# Fitting a helical minibinder to ribosomal protein bS6

The site on bS6, a small ribosomal subunit protein from Pseudomonadota, posed a problem of mixed chemistry. Its strands carried nonpolar and aromatic side chains among charged ones, bordered by loops and a helical segment. A binder covering such a surface displaces water from greasy and polar groups alike, and each side chain has to suit its own surroundings.

Target sequence: MRHYEIVFLVHPDQSEQVPQMIERYRGMIESDGGHFHRLEDWGRRQLAYPIKKAHKAHYVLMNIECSSVALAELEDAFRFNDAVLRHLILARDEAVTSPSFLARDETDRRERSEETAEGEGEPDHSANEAVVTA

Starting binder, 71 residues: SPEIKSNYLILITLMKINKMLVEEAAKEGGEKGKLFIKFIQDLMDSIDPNSNDDALAAYGRFEDFLDYFNQ

Backbone model:
């Protein structure tokens, strides 16, 4: 069993199918003795380039522990499902269980706490120049 | 910290997916696509994997650049 971090992108017209897709993938992984260590639904986000006329995709993050056989089956499931636009699989050395900074549960419920909104509280990246002027 | 490293790796994954999309399209040509690819490469290279502040700042720049790039 090895650890993987997977992001897959679903066509926004098929966003309603994401819960069913996740349950199917969970069944595939767990029936082979695998585990889900983190699962996050990132919702619809902009794409840098449109795919099938969609300018957004529904992003899903999964951190799983599975065999190479189960991983190959999952990858085939991605390729045969027209709703899955793209995926990326990265090996990890360990399980990842902590929520990412893109997790939606608590932050979305708070509606981004407008008082501390990034656009206002940190005049931001363009002024902060963490990247370009370096 | 495992949490900080995880945030860094997620950001890298998100950027790589979008860079791949533009690379596929750039086979058809496009100066705009080359600009995106260079920006994303430079941005990914600039992030200190041990700095959560770097990751959050880079995410903000990435999102703002996506908004600009899609206009």
């Amino acid at each position: 069993m090895r650890h993987y971090e997977i992001v897959f992108l679903v066509h926004p017209d098929q966003s309603e199918q994401v819960p069913q897709m996740i349950e199917r993938y969970r069944g595939m992984i767990e029936s082979d003795g695998g585990h889900f260590h983190r699962l996050e639904d990132w919702g619809r986000r902009q794409l840098a380039y449109p795919i099938k006329k969609a300018h957004k995709a529904h992003y899903v993050l999964m951190n799983i522990e599975c065999s190479s056989v189960a991983l190959a089956e999952l990858e085939d499931a991605f390729r045969f499902n027209d709703a899955v636009l793209r995926h990326l699989i990265l090996a990890r050395d360990e399980a990842v269980t902590s929520p990412s900074f893109l997790a939606r549960d608590e932050t979305d419920r708070r509606e981004r706490s407008e008082e501390t909104a990034e656009g206002e509280g940190e005049p931001d990246h363009s002024a902060n120049e963490a990247v370009v002027t370096a | 910290s495992p949490e900080i490293k995880s945030n860094y790796l997620i950001l890298i994954t998100l950027m790589k997916i979008n860079k791949m999309l533009v690379e596929e399209a750039a086979k058809e040509g496009g100066e705009k696509g080359k600009l995106f690819i260079k920006f994303i490469q430079d941005l990914m290279d600039s992030i200190d994997p041990n700095s959560n502040d770097d990751a959050l700042a880079a995410y903000g720049r990435f999102e703002d650049f996506l908004d600009y790039f899609n206009q």

All structures and binding effects described here were computed, and none was measured. Each variant was made from the best design so far, called the parent, and compared with it.

## p.Asn18Trp

Binder Asn18, in helix 1, lay against target Ala48 and hydrogen-bonded to its backbone and to target Tyr59. Swapping it for tryptophan lowered predicted affinity. The variant could not be placed reliably, but the large ring probably could not reproduce the small amide's bonds. The parent was kept.

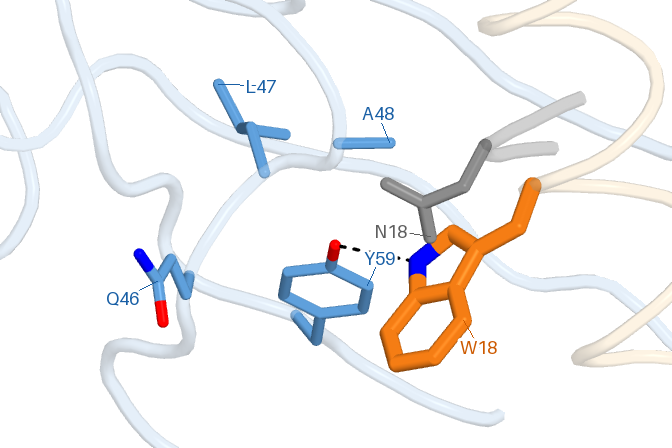
The p.Asn18Trp swap near target Ala48 and Tyr59, with the old side chain gray, the new one orange and target residues blue. These views use one predicted model apiece and draw its polar contacts as dashes; the description keeps to bonds found in a majority of the models.

## p.Ala25Trp

Farther along helix 1, Ala25 touched target Tyr49. With tryptophan there, predicted affinity was far lower, and alanine stayed. No dependable binding geometry emerged, so crowding against the target loop was only a plausible explanation.

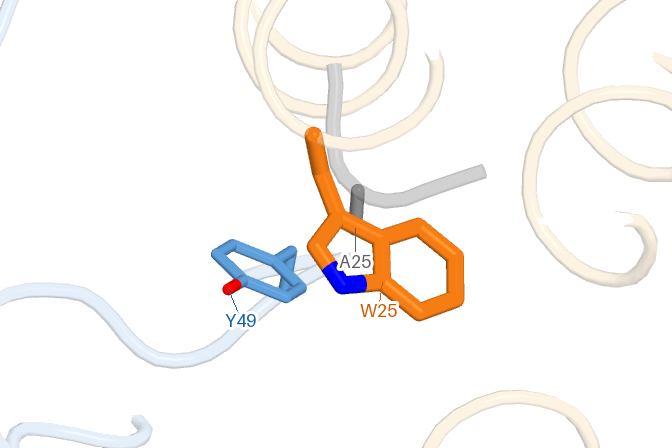
The p.Ala25Trp swap beside target Tyr49.

## p.Leu21Ile

Leu21 of helix 1 rested against target Leu47, Ile51 and Arg86. Its isomer isoleucine gave higher predicted affinity, and this variant became the parent.

Ile21 kept target Ile51 and Arg86 but exchanged Leu47 for Tyr49. Binder Thr13 gained hydrogen bonds to target Glu5 and Arg92 while losing touch with Leu88, and binder Ile17 reached target Arg86. Moving the branch nearer the backbone may have seated the whole helix better.

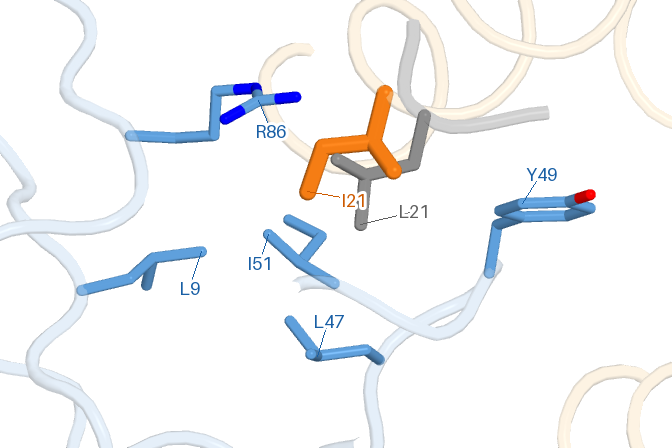
The p.Leu21Ile swap among target Leu47, Tyr49, Ile51 and Arg86.

## p.Glu24Gln

Glu24 in helix 1 formed a salt bridge with target Arg86. Predicted affinity fell sharply when glutamine replaced it, and the swap was dropped. The modelled complex was too uncertain to inspect. Since glutamine has nearly the same shape as glutamate, the missing charge was the likely cause.

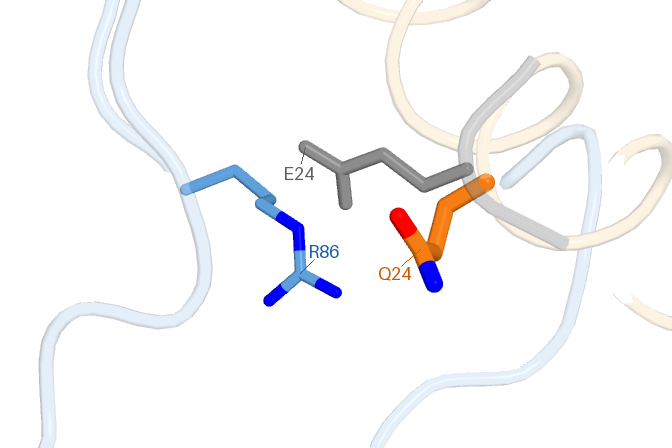
The p.Glu24Gln variant laid onto the parent's pose, beside target Arg86.

## p.Ile17Phe

Ile17, in helix 1, sat among target Val7, Leu9, Arg86, His87 and Leu88. The phenylalanine variant had much lower predicted affinity and was set aside. Its ring touched the same residues, but binder Thr13 lost target Val7 and binder Ile21 lost target Arg86. The extra bulk may have propped these neighbors away from the strands.

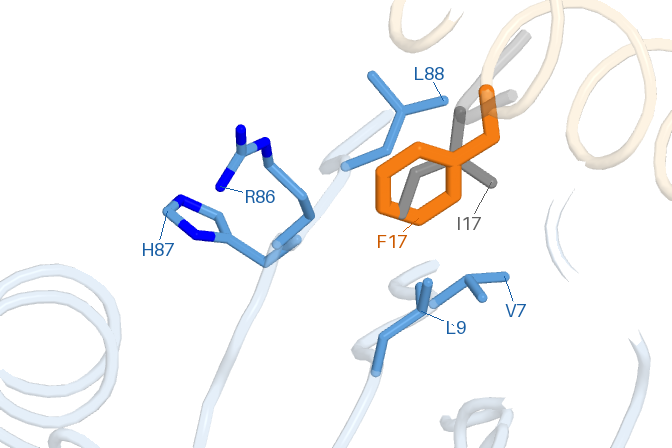
The p.Ile17Phe swap against target Val7, Leu9, Arg86, His87 and Leu88.

## p.Leu56Glu

In helix 3, Leu56 leaned on target Phe101. Glutamate here lowered predicted affinity, so leucine remained. Glu56 still touched that ring and added a salt bridge to target Arg104, while binder Ile17 lost target Val7. The ion pair apparently did not repay the cost of putting a charge beside a nonpolar surface.

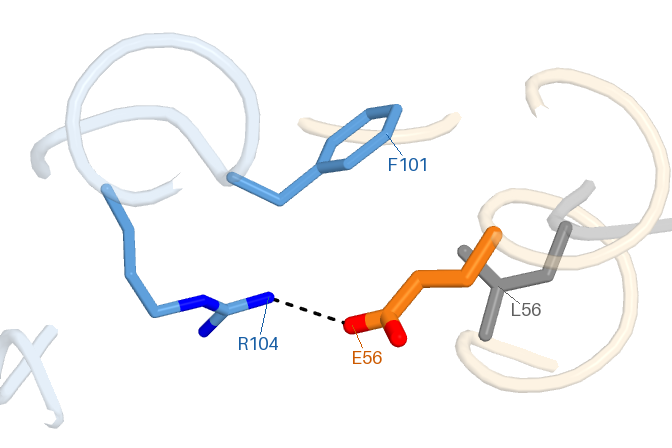
The p.Leu56Glu swap with target Phe101 and Arg104.

## p.Asn18Val

Valine replaced binder Asn18, the hydrogen-bonding partner of target Tyr59 and the Ala48 backbone. Predicted affinity came out lower, leaving the parent in place. Val18 only grazed target Tyr59, and the binder also lost links from its Ile21, Val22 and Asp67 to target Tyr49, Ala48 and Gln46, respectively. Valine's side chain cannot hydrogen-bond, which probably loosened this region.

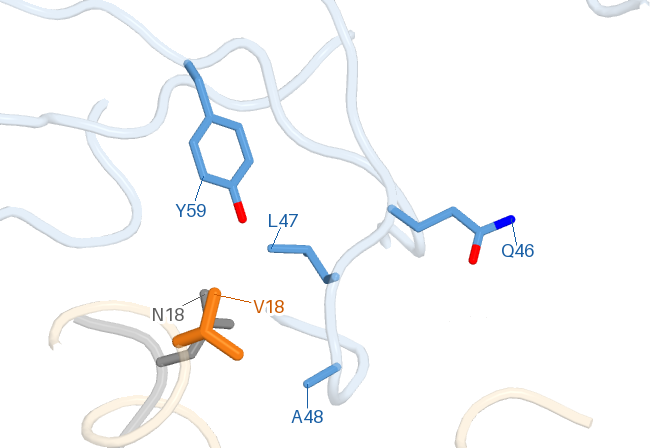
The p.Asn18Val swap near target Gln46, Leu47, Ala48 and Tyr59.

## p.Thr13Trp

Thr13 of helix 1 hydrogen-bonded to target Glu5 and Arg92 and touched Val7 and Leu90. A large drop in predicted affinity followed the swap to tryptophan, which was not kept. Trp13 retained most of those partners and added target Leu88, but lost the Arg92 bond. Binder Ile17 also parted from target Arg86 and His87, suggesting that the ring fitted at its neighbor's expense.

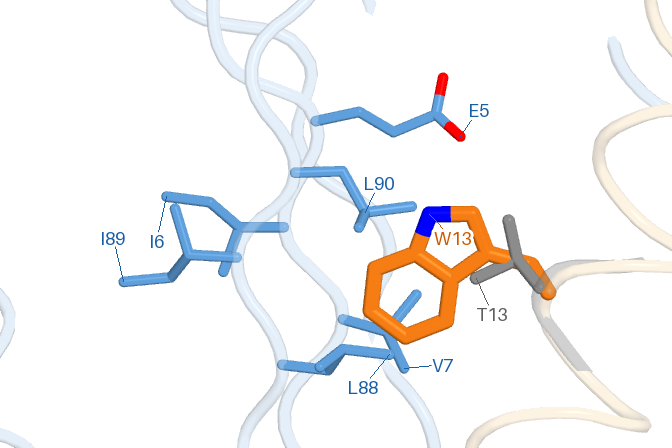
The p.Thr13Trp swap near target Glu5, Val7, Leu88 and Leu90, with the parent laid onto the new pose.

## p.Asn18His and p.Ala25Ile

This variant put histidine at binder Asn18, which bridged target Ala48 and Tyr59, and isoleucine at binder Ala25, which touched target Tyr49. The pair lowered predicted affinity, and neither was carried forward.

His18 still bonded to target Tyr59 but not to the Ala48 backbone, while Ile25 stayed against target Tyr49. Binder Val22 and Leu66 lost target Ala48 and Gln46, respectively. The missing bond, the added bulk or both could have been responsible.

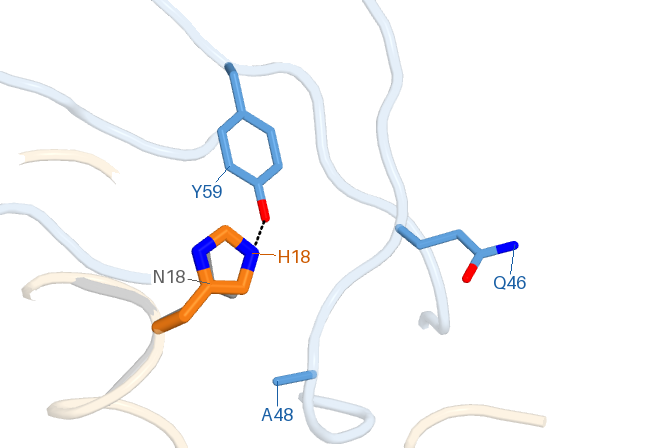
The p.Asn18His swap near target Gln46, Ala48 and Tyr59, with the parent laid onto the new pose.

## p.Asn7Ile and p.Ile10Leu

In helix 1, Asn7 touched target Phe101 and hydrogen-bonded to its backbone, while Ile10 met target Arg38, Trp42, Leu61, Ser100 and Leu102. With isoleucine at 7 and leucine at 10, predicted affinity was far lower, and the parent stood.

Ile7 touched target Phe101 without the backbone bond. Leu10 gained target Phe101 but left Arg38 and Ser100. Losing the bond may have been costly, although neither swap was tried alone.

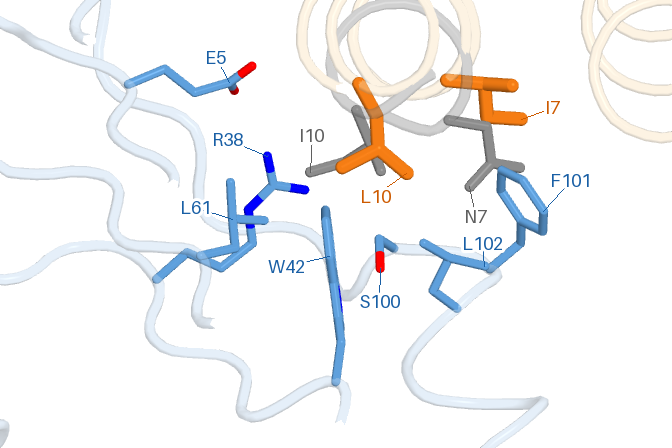
The p.Asn7Ile and p.Ile10Leu swaps among target Arg38, Trp42, Leu61, Ser100, Phe101 and Leu102.

## p.Glu24Lys

Lysine reversed the charge of binder Glu24, the salt-bridge partner of target Arg86. This variant was discarded with much lower predicted affinity and no trustworthy placement on the target. Repulsion may have contributed, but neutral glutamine had also fared badly, pointing to loss of the negative charge as the shared cause.

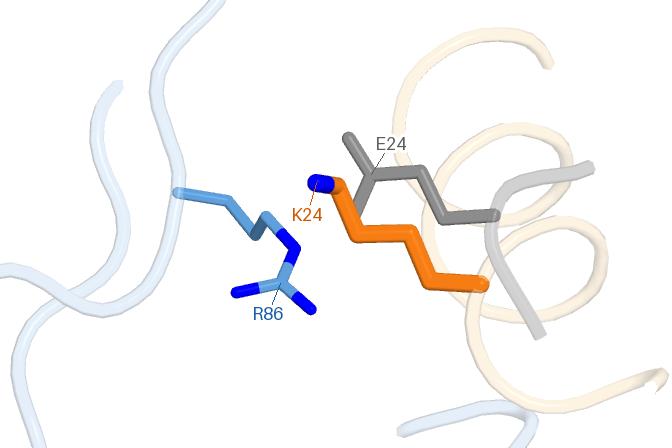
The p.Glu24Lys swap beside target Arg86.

## p.Ile10Ser

Serine replaced binder Ile10, which lay among target Arg38, Trp42, Leu61, Ser100 and Leu102. Predicted affinity was far higher, making this variant the new parent.

Ser10 stayed against target Trp42 and formed hydrogen bonds to Arg38 and Ser100, while binder Thr13 picked up target Leu61. The pocket was partly polar, and a small hydroxyl probably satisfied groups that isoleucine had merely covered.

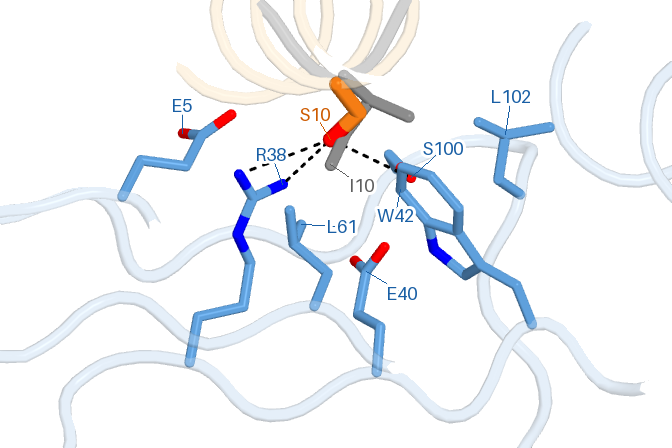
The p.Ile10Ser swap near target Arg38, Trp42 and Ser100, with the previous parent laid onto the new pose.

## p.Tyr59Phe

The binder's own Tyr59, in helix 3, hydrogen-bonded to target Arg45 and lay against Phe101 and Leu102. Removing its hydroxyl with a swap to phenylalanine left predicted affinity about the same, so tyrosine was retained. Phe59 kept the nonpolar contacts without the bond, and binder Leu11 lost target Phe101. The ring seemed to matter more than the hydroxyl.

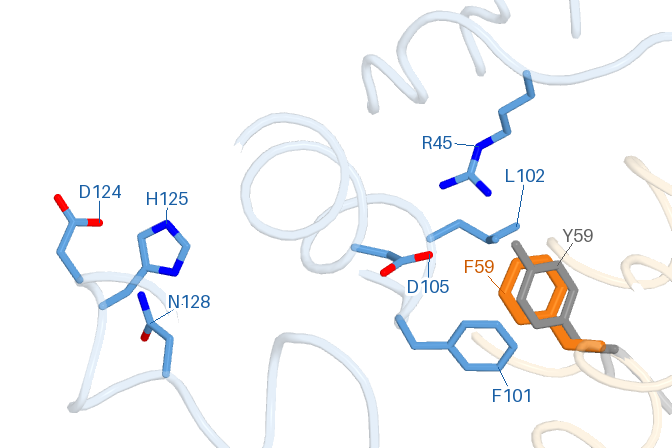
The p.Tyr59Phe swap near target Arg45, Phe101, Leu102 and Asp105.

## p.Leu11Phe and p.Ala25Ile

Two helix 1 residues were enlarged: Leu11, beside target Phe101, became phenylalanine, and Ala25, beside target Tyr49, became isoleucine. Predicted affinity was lower, and the parent was kept. Both residues held their partners, so the contacts did not explain the loss. Every variant enlarging position 25 had fared worse, hinting at limited room, but Ile25 was never tested alone.

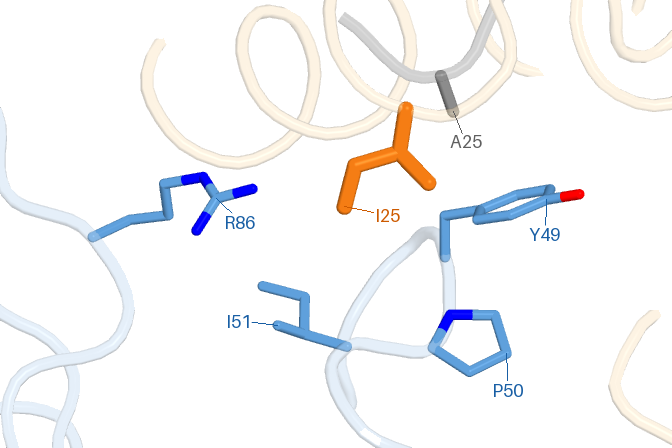
The p.Ala25Ile swap near target Tyr49, Pro50, Ile51 and Arg86.

## p.Gly33Leu and p.Phe69Val

Gly33 in helix 2 had no consistent target contact, and Phe69 in helix 3 touched target Ala48. Changing them to leucine and valine, respectively, raised predicted affinity, and both swaps entered the parent.

Leu33 reached target Tyr49, and Val69 kept target Ala48. Binder Glu24 added close contact with target Arg86, binder Asn70 bonded to target His55, and binder Phe36 left target Ala48. Leucine may have added nonpolar contact and steadied its helix, or valine may have eased the fit; their shares could not be separated.

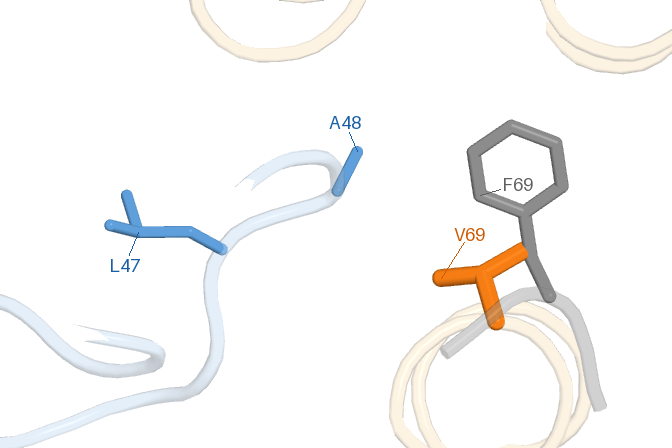
The p.Phe69Val swap beside target Leu47 and Ala48.

## p.Asn70Ala

Near the end of helix 3, Asn70 hydrogen-bonded to target His55 and the Leu47 backbone. Predicted affinity was essentially unchanged with alanine, and the parent stayed. Ala70 only brushed target Gln46, to which binder Asp67 no longer bonded. These bonds near the chain's end perhaps offered little advantage over bonds to water.

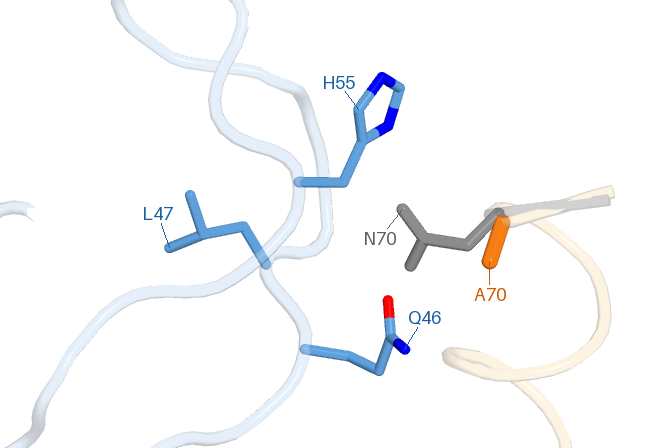
The p.Asn70Ala swap near target Gln46, Leu47 and His55.

## p.Leu56Arg

Arginine took the place of binder Leu56, which touched target Phe101. The result was far lower predicted affinity, and leucine was kept.

Arg56 found no lasting partner, and the binder shifted. Its Leu11 gained target Leu102, and its Phe39 gained target Leu47 and Ala48. However, binder Lys5, Ser6 and Ser10 lost interactions with target Glu94, Ser98 and Arg38, respectively. With both charges disfavored, position 56 probably needed a nonpolar side chain.

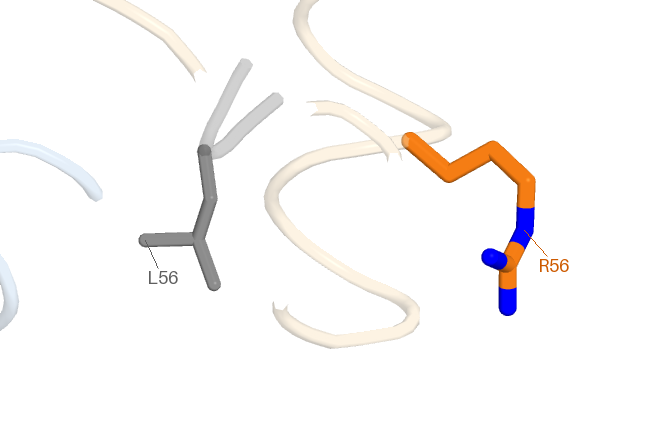
The p.Leu56Arg swap with the parent laid onto the new pose and no target residue close enough to be drawn.

## p.Leu14Trp

Leu14, midway along helix 1, nestled against target Trp42, Tyr59 and Leu102. Tryptophan brought predicted affinity far below that of the parent, which was retained. No reliable arrangement of the complex was found; the ring was probably too large for this central position.

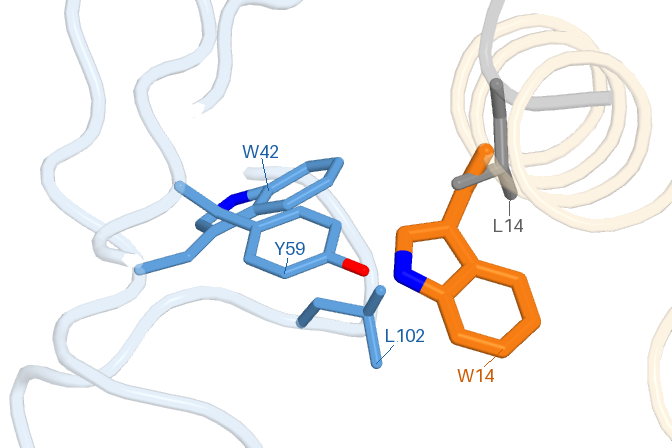
The p.Leu14Trp swap among target Trp42, Tyr59 and Leu102.

## The resulting design

The best design combined p.Leu21Ile, p.Ile10Ser, p.Gly33Leu and p.Phe69Val. Its predicted affinity was far higher than that of the starting binder, and its interface was modelled with confidence.

Final sequence: SPEIKSNYLSLITLMKINKMIVEEAAKEGGEKLKLFIKFIQDLMDSIDPNSNDDALAAYGRFEDFLDYVNQ

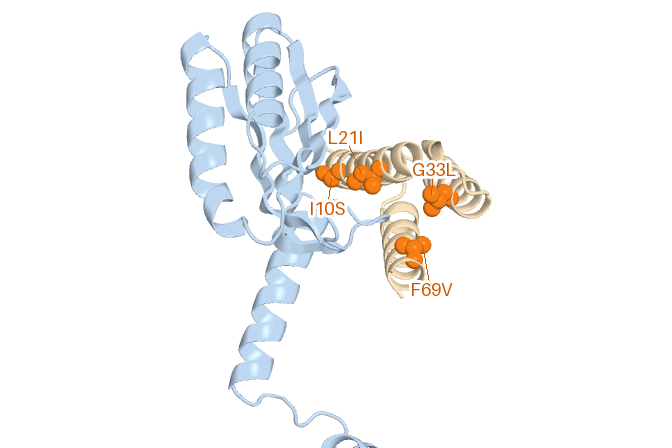
The whole final complex, with the target pale blue, the binder pale orange and side chains that differ from the start as orange spheres.

## What this target wants from a binder

The predictions favored a closely fitted helix 1 carrying most of the interface. Its nonpolar positions suited medium aliphatic side chains: Leu14 against target Trp42 and Tyr59, Ile17 over target Val7, Leu9 and Leu88, and Ile21 by target Tyr49 and Ile51.

Among these, the favored polar residues each had specific partners. Binder Ser10 bonded to target Arg38, binder Thr13 to target Glu5 and Arg92, and binder Asn18 to target Tyr59 and the Ala48 backbone. Binder Glu24 supplied a negative charge opposite target Arg86. Support for binder Asn7, at the backbone of target Phe101, came only from a paired swap.

Beyond helix 1, the predictions favored nonpolar cover for target Phe101 from binder Leu56, with either tyrosine or phenylalanine at binder position 59. Binder Leu33 and Val69 were favored as a pair, while the binder's Tyr59 hydroxyl and Asn70 amide appeared dispensable.

The swaps to avoid, by these predictions, were bulky aromatics at binder positions 13, 14, 17, 18 and 25, loss of the amide at 18 or the acid at 24, and a charge of either sign at 56.